# Designing a nanobody against immunity protein 50

The starting design was a 122-residue nanobody modelled against immunity protein 50 of a polymorphic toxin system from Bacillales. Residues are numbered sequentially along each chain, not by an antibody scheme.

Target: MTKEWYEDTILDKTIPNFKPTNVKFITDFHYYIDYNSYYEKVSLLEMGFLVEADNKKFILKIKFYDVSSLDLIGFGNNYNQLMGFKINNLSNSGYEKRKKYFVEDYENKIIKFYCAGLEILSLVELKKSN

Starting nanobody: QVQLVESGGGLVQAGGSLRLSCAASGLTFSNYAMGWFRQAPGKEREFVAAIDDDGDTYYADSVKGRFTISRDNSKNTQYLQMNSLKPEDTAVYYCAALDAETTYGGKDWDYWGQGTQVTVSS

The predicted pose of the binder on its target:
Amino acid sequence: MTKEWYEDTILDKTIPNFKPTNVKFITDFHYYIDYNSYYEKVSLLEMGFLVEADNKKFILKIKFYDVSSLDLIGFGNNYNQLMGFKINNLSNSGYEKRKKYFVEDYENKIIKFYCAGLEILSLVELKKSN
Amino acid sequence: QVQLVESGGGLVQAGGSLRLSCAASGLTFSNYAMGWFRQAPGKEREFVAAIDDDGDTYYADSVKGRFTISRDNSKNTQYLQMNSLKPEDTAVYYCAALDAETTYGGKDWDYWGQGTQVTVSS
């Protein structure tokens, strides 16, 4: 079966039993145009997320490649809270080549889009200062 | 070990044609996008053409209509047919391969050949 987007990554190695519902808020949102590996102009989306697990907080940064059908509904309210964050791998469903993944916020529906690929850029723990 | 070996380079008059070949070994060829890049002396390496694992083709604007990329999965080989050659096409041409699972993950290609010289004289 297709492995989950977070398996065998810094994310599940750092957070045992990680679940997508641990992704709580969008903290950063950067849409831009750049070139892909075939030197085509494509839409790129870099996002930061607040992740809460095991009484710890992390900033997770993910880059999404070749983004399409980006919908934002009520986006930009305080905290941009996610309820039911999910990245659906469509490779077993007869998907379009450039729409391998469907990213959504299932309960709040503040964001949804398709992309061809993704890359976890970083996972940084937020530690309390004294 | 992955190897990519180019052949078919040489000297040709402007307006002429050449066909480059790249034979691949040590990888599952049908899972890879294949491509061609070129580098002239004193210049940065530039993208020329690519063909993905589904057979879709991509070309730099400077070569569209003149160059044709193709692949033969049964021979683990890709080809670049270069027609209507110009002096500015003079460069070392490199074969490259990119895992199709990461095709949209960035610009960096995974494997590279040693290059073959193409020289187009006036």

The nanobody's A33, F47, A50, Y58 and W109 surrounded target Y38, while its framework residues F37 and F47 met target Y39. In CDR2, D52, D54 and D56 formed salt bridges with target K97. CDR3 hydrogen-bonded to target S37 through G106 and W109, rested Y104 against target Y65 and A116, and placed K107 by target D34 and Y35.

All structures and binding outcomes here are computer predictions, and none was tested in an experiment. Each round changed the current lead, meaning the best design up to that point, and was compared with it.

## Round 1: Y58S/Y104E

Binder Y58 lay against target Y38 and E40, and binder Y104 against target Y65 and A116. The predicted effect was negative, so the starting design remained the lead. The variant could not be placed reliably on the target. Losing two aromatic surfaces may explain this, though neither change was tried alone.

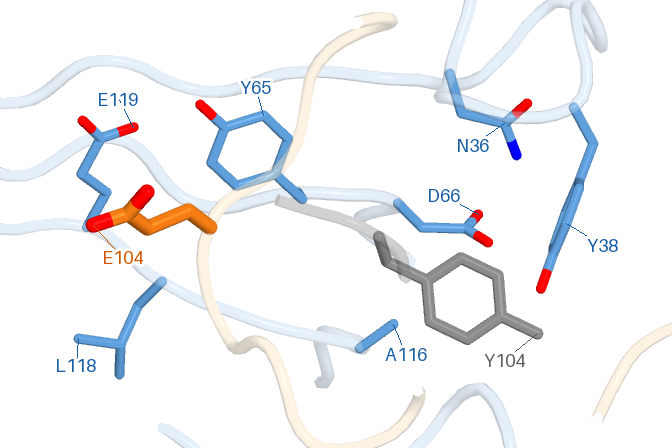
Y104E near target Y38, Y65 and A116, with the variant overlaid on the earlier pose (old side chain gray, new one orange, target residues blue). Dashes in these pictures mark polar contacts in a single prediction; some don't hold up in repeat predictions, and the text doesn't count them.

## Round 2: Y58H/T103Y

Binder Y58 contacted target Y38 and E40, while T103 in CDR3 only grazed target S37. The pair had a positive predicted effect and was carried forward.

H58 stayed against target Y38 and added a hydrogen bond to E40. Binder Y103 also met Y38 and hydrogen-bonded to target S37 through its backbone. Binder D52 gained contact with Y38, while D56 lost its salt bridge to target K97. Histidine offers both a ring and a hydrogen-bond donor, which suits a spot between a tyrosine and a glutamate, but either change could have supplied the gain.

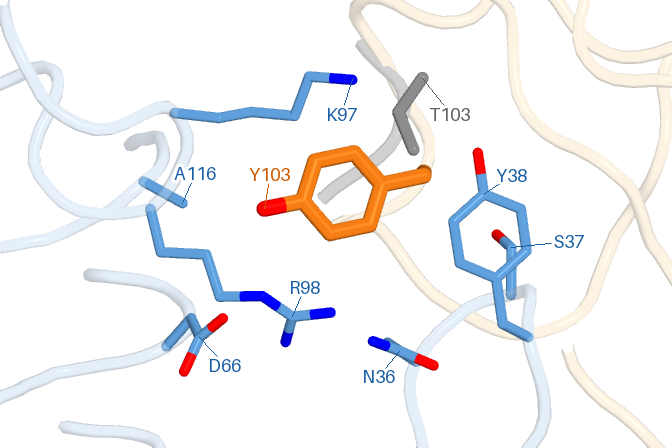
T103Y beside target S37, Y38, K97 and R98.

## Round 3: L98V/G105K

In CDR3, L98 brushed target S37 and Y38, and G105 brushed target Y65. The predicted effect was negative, and the lead stood.

K105 settled against target Y65, but V98 made no lasting contact. Despite some new contacts elsewhere, binder A33, A50 and D52 all lost target Y38. The shorter valine may have loosened the pocket around that ring.

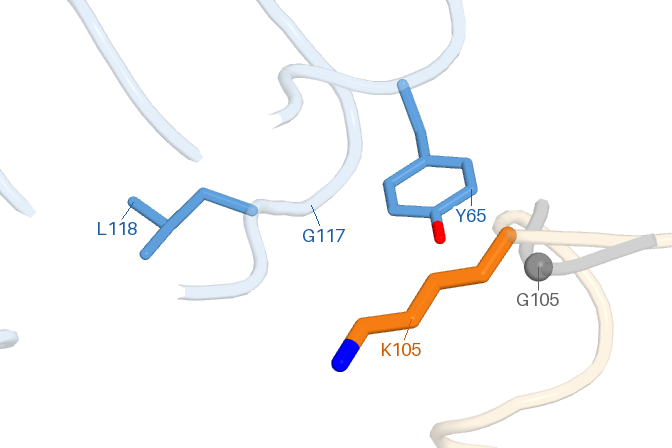
G105K near target Y65, G117 and L118.

## Round 4: D56E/Y104P

Binder D56 no longer had a stable partner, while Y104 covered target Y65, A116 and G117. The predicted effect was neutral, and neither change was kept.

E56 just reached target K97. P104 took over the backbone hydrogen bonds to target S37 from binder Y103 and touched target Y38, while Y103 turned to target N36 and Y65. The loop apparently compensated by reassigning its contacts, so tyrosine at 104 was not indispensable.

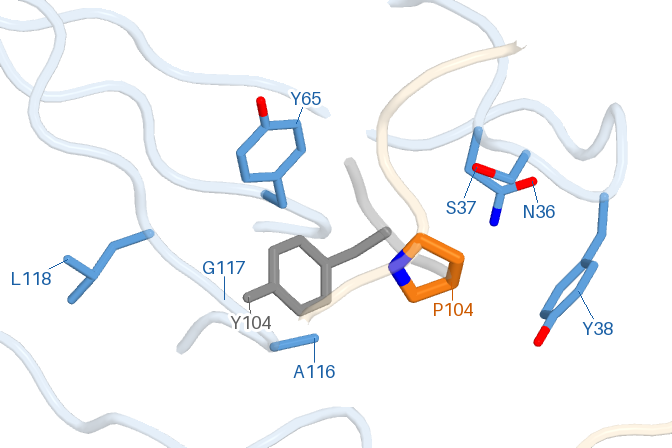
Y104P among target S37, Y38, Y65 and A116.

## Round 5: D56E

This round changed only binder D56, which lacked a consistent target contact. Again the predicted effect was neutral, leaving the lead in place. E56 made only glancing contact with target R98, so a longer acid seemed to offer little at this edge.

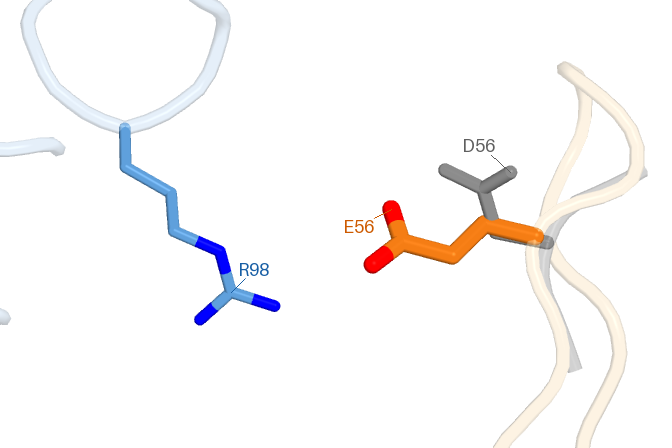
D56E near target R98.

## Round 6: L98W/D108Y

Binder L98 lightly touched target S37 and Y38, and binder D108 lightly touched S37. The predicted effect was strongly negative, and the pair was dropped. No dependable binding pose emerged. Two bulky rings may have crowded the target loop or reshaped CDR3.

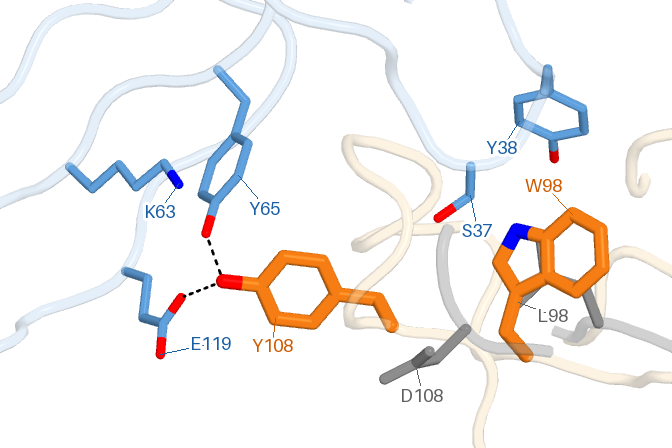
D108Y and L98W with target S37, Y38 and Y65.

## Round 7: D52M/Y103G

Binder D52 and Y103 both touched target Y38. D52 also formed a salt bridge with target K97, and Y103 made backbone hydrogen bonds to target S37. Together the changes had a negative predicted effect and were not kept.

The nanobody shifted. M52 still met target Y38 but could not form the salt bridge, and G103 lost regular contact with the target. Binder A33 and A50 left Y38, and binder F37 left target Y39. New contacts, including a hydrogen bond from binder D61 to Y39, apparently did not make up for removing a charge and a ring.

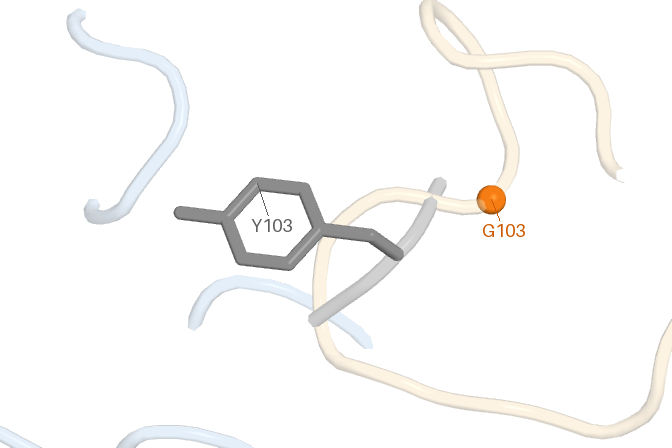
Y103G with the old binder overlaid on the new pose, and no target residue close enough to be drawn.

## Round 8: T102N/G106S

Binder T102 skimmed target S37, and G106 hydrogen-bonded to that residue through its backbone. With a neutral predicted effect, the lead did not change. N102 remained marginal, and S106 kept a backbone hydrogen bond to target S37, though the backbone-to-backbone one was gone. These small polar side chains seemed to find nothing new to engage.

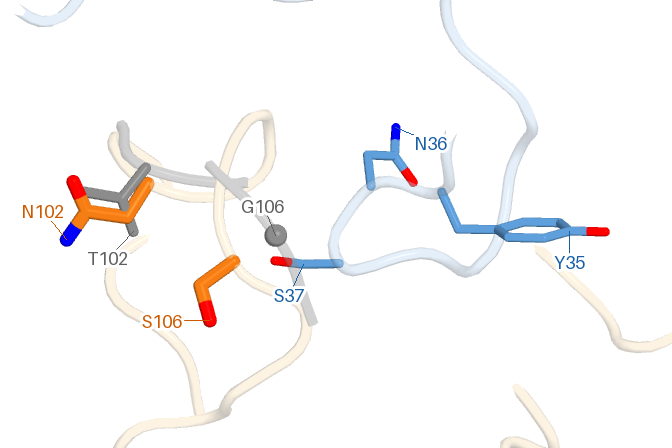
G106S and T102N near target Y35, N36 and S37.

## Round 9: Y104Q/W109S

Binder Y104 rested on target Y65, A116 and G117. W109 lay against target Y38 and hydrogen-bonded to the backbone of target S37. The predicted effect was sharply negative, and the variant was discarded.

Its position on the target was uncertain. Since position 104 had tolerated proline, losing the tryptophan's ring and hydrogen bond is a plausible cause. However, Y104Q may also have mattered, as the variant containing Y104E lost its pose too.

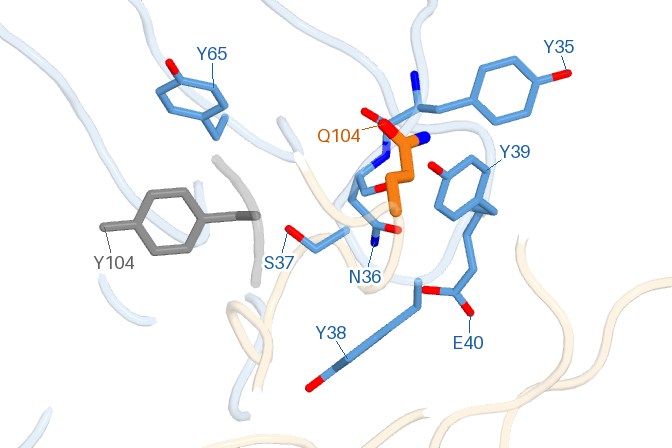
Y104Q near target S37, Y38, Y39 and Y65, with the variant overlaid on the earlier pose.

## Round 10: D52N/L98Q

Binder D52 contacted target Y38 and paired with K97, while binder L98 sat at the fringe of target S37 and Y38. A large negative predicted effect left the lead standing. No trustworthy pose was found. Asparagine keeps aspartate's shape without its charge, and glutamine makes a hydrophobic position polar, so either could have unsettled the site.

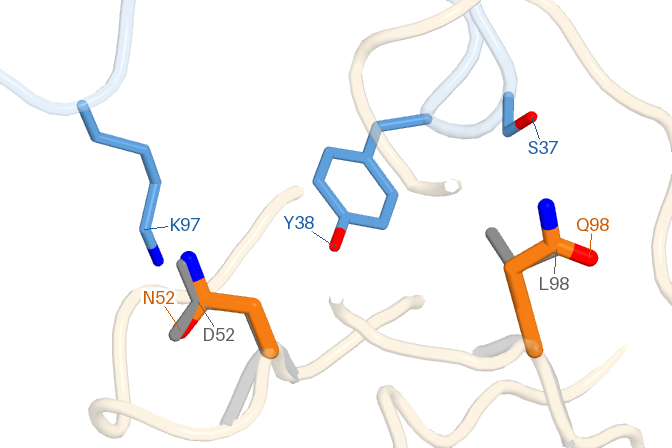
L98Q and D52N near target S37, Y38 and K97, with the variant overlaid on the earlier pose.

## Round 11: G105I/K107R

Binder G105 had slight contact with target Y65, and K107 lay along target Y35 and Y39. The predicted effect was positive, and this variant became the current lead.

I105 still only grazed target Y65, while R107 traded the lysine's packing for a backbone hydrogen bond to target S37. These contacts do not clearly explain the gain. Replacing a flexible glycine with a branched residue may have steadied CDR3.

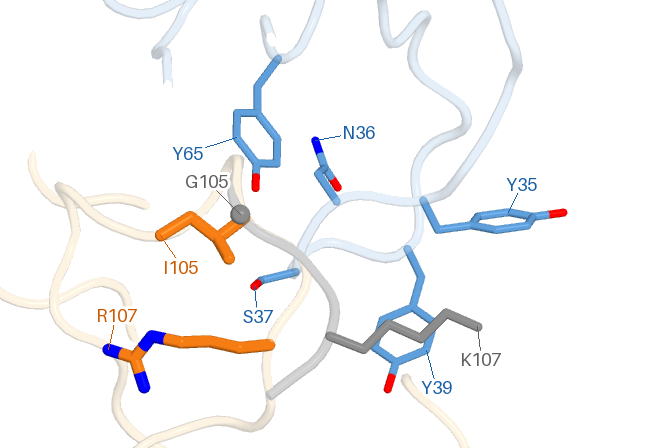
K107R and G105I near target Y35, S37, Y39 and Y65.

## Round 12: G106F

Binder G106 touched the target through a backbone hydrogen bond to S37. This single change had a positive predicted effect and joined the lead.

F106 nestled against target Y35, N36 and Y39. Binder I105 gained a backbone hydrogen bond to target S37, while Y103 and R107 each lost one. The phenyl ring probably helped by covering a tyrosine-rich surface that glycine, or the serine of round 8, was too small to reach.

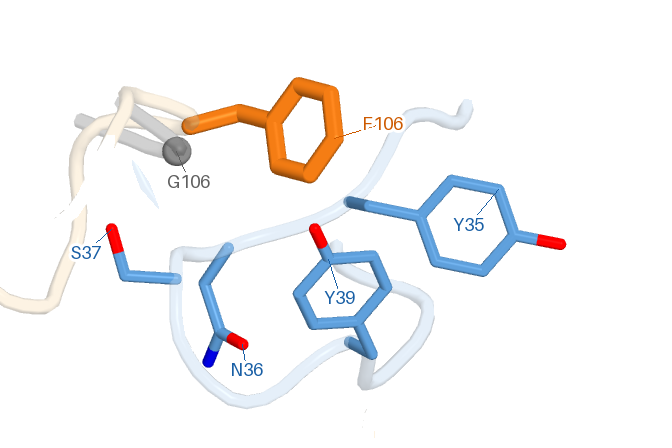
G106F beside target Y35, N36, S37 and Y39.

## Round 13: L98K/I105V

Binder L98 brushed target S37 and Y38. I105 now leaned on target Y65 and hydrogen-bonded to S37 through its backbone. The predicted effect was strongly negative, so neither change was retained.

V105 preserved both interactions, K98 pressed against target S37, and binder H58 lost its packing with target E40. Such modest differences explain little, although a charge in place of leucine could be costly if partly buried.

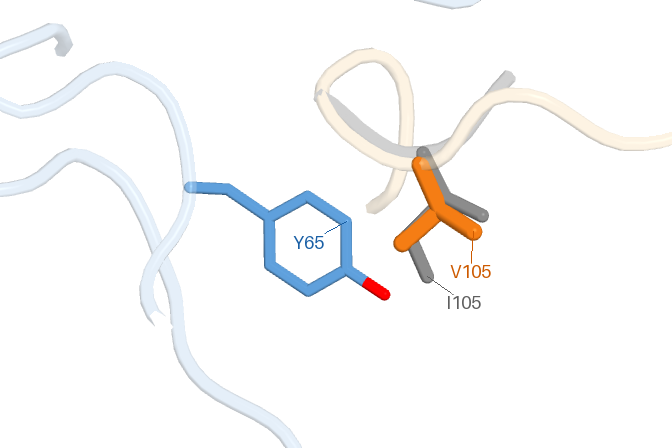
I105V next to target Y65.

## Round 14: A33M

Binder A33, in CDR1, sat against target Y38. Its replacement had a large negative predicted effect and was rejected.

M33 still touched target Y38, but binder A50 and D52 no longer did, and I105 lost its hydrogen bond to target S37. The longer side chain probably took up space that the tyrosine needed to seat fully.

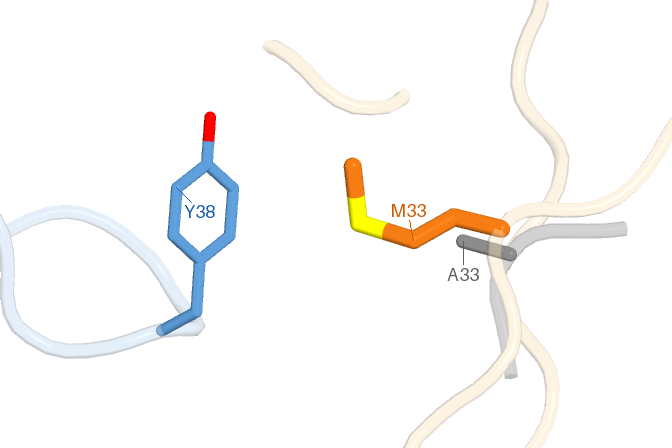
A33M next to target Y38.

## Round 15: D52Q/Y103F

Binder D52 contacted target Y38 and formed a salt bridge with K97. Binder Y103 met target Y38, K97 and R98, with a backbone hydrogen bond to S37. The predicted effect was markedly negative, and the lead held.

Q52 stayed on target Y38 but exchanged the salt bridge for a hydrogen bond to R98. F103 kept its contacts except that with target K97. Both positions thus let go of this lysine, a likely source of the loss.

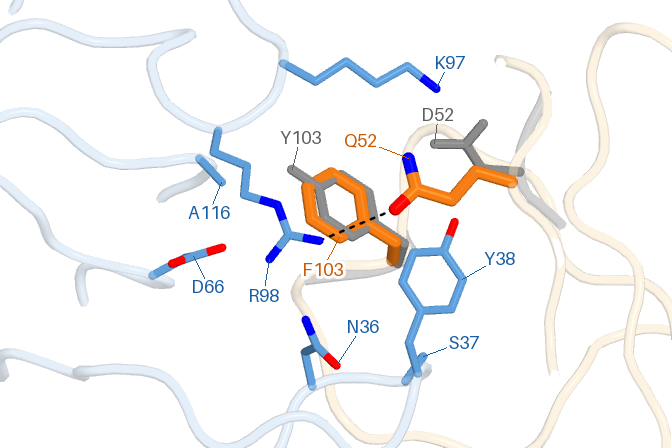
Y103F and D52Q near target S37, Y38, K97 and R98.

## Round 16: A33L/I105L

Binder A33 adjoined target Y38, and I105 engaged target Y65 and S37. This pair was set aside after a strongly negative predicted effect.

Both leucines kept their tyrosine neighbours, but L105 lost the hydrogen bond to target S37. Binder F106 gained target V42, L44 and Y65, while binder F37, D52 and Y103 lost interactions with target Y39, Y38 and S37, respectively. Crowding at position 33 would fit round 14, though L105 may have contributed.

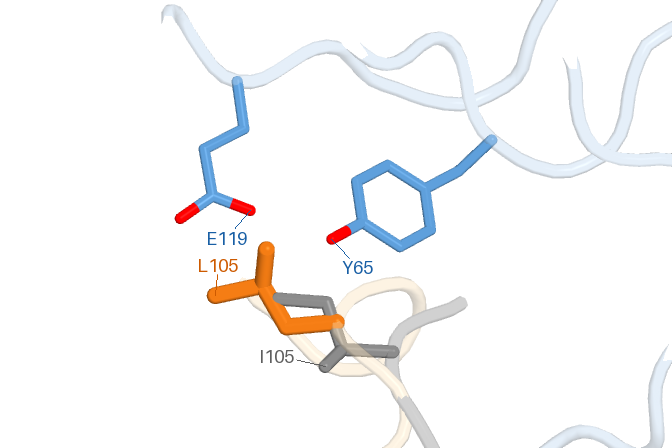
I105L near target Y65 and E119.

## Round 17: D52Y/F106A

Binder D52 engaged target Y38 and K97, and F106 covered target Y35, N36 and Y39. The predicted effect was heavily negative, and the lead was unchanged. The variant had no convincing pose. It had given up both the acid facing target K97 and the ring that helped in round 12, and both losses may have counted.

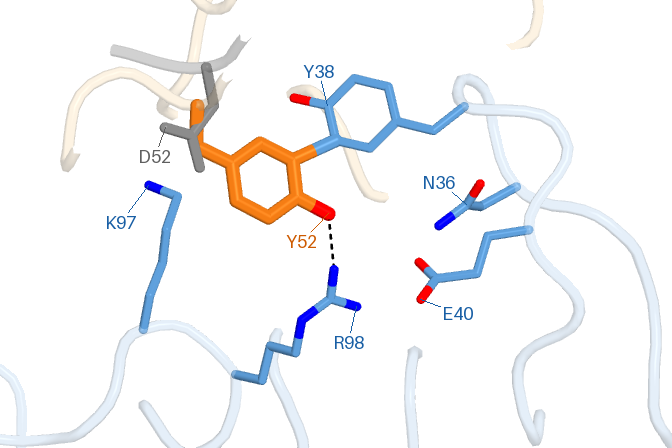
D52Y near target Y38, K97 and R98, with the variant's new side chain shown.

## The best design

The lead from round 12 was best overall, carrying Y58H/T103Y/G105I/G106F/K107R. Its predicted binding was far better than that of the start, and its interface was modelled with confidence.

Final nanobody: QVQLVESGGGLVQAGGSLRLSCAASGLTFSNYAMGWFRQAPGKEREFVAAIDDDGDTHYADSVKGRFTISRDNSKNTQYLQMNSLKPEDTAVYYCAALDAETYYIFRDWDYWGQGTQVTVSS

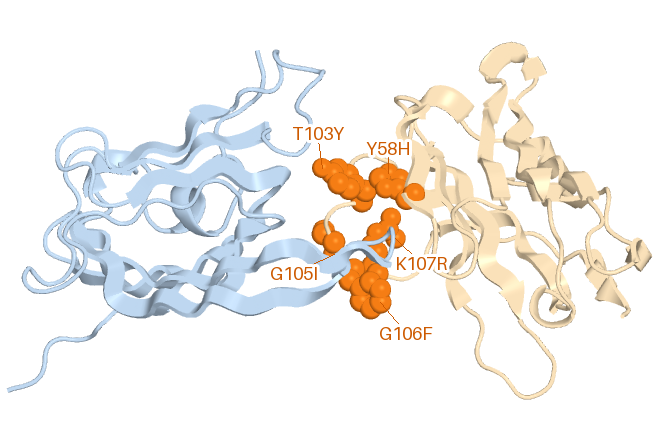
The whole final complex, with the target pale blue, the binder pale orange and the side chains that differ from the start as orange spheres.

## What this target wants from a binder

The predictions favor a close-fitting pocket for target Y38, lined by small alanines at binder positions 33 and 50 and by the rings of F47, H58, Y103 and W109. Binder H58 also hydrogen-bonded to target E40, while Y103, I105 and W109 hydrogen-bonded to target S37.

Around that pocket, they favor an aromatic side chain at binder position 106 for target Y35, N36 and Y39, with binder F37 and F47 also meeting Y39. Binder Y104 and I105 supplied hydrophobic cover for target Y65, although proline was tolerated at 104. Target K97 appears to call for acids, provided by binder D52, D53 and D54.

The predictions argue most directly against a bulky side chain at binder position 33. Every variant that replaced D52 or L98 also fared worse, as did those that swapped interface aromatics for serine, glutamate or glutamine. Those changes always came in pairs, so their individual costs remain uncertain.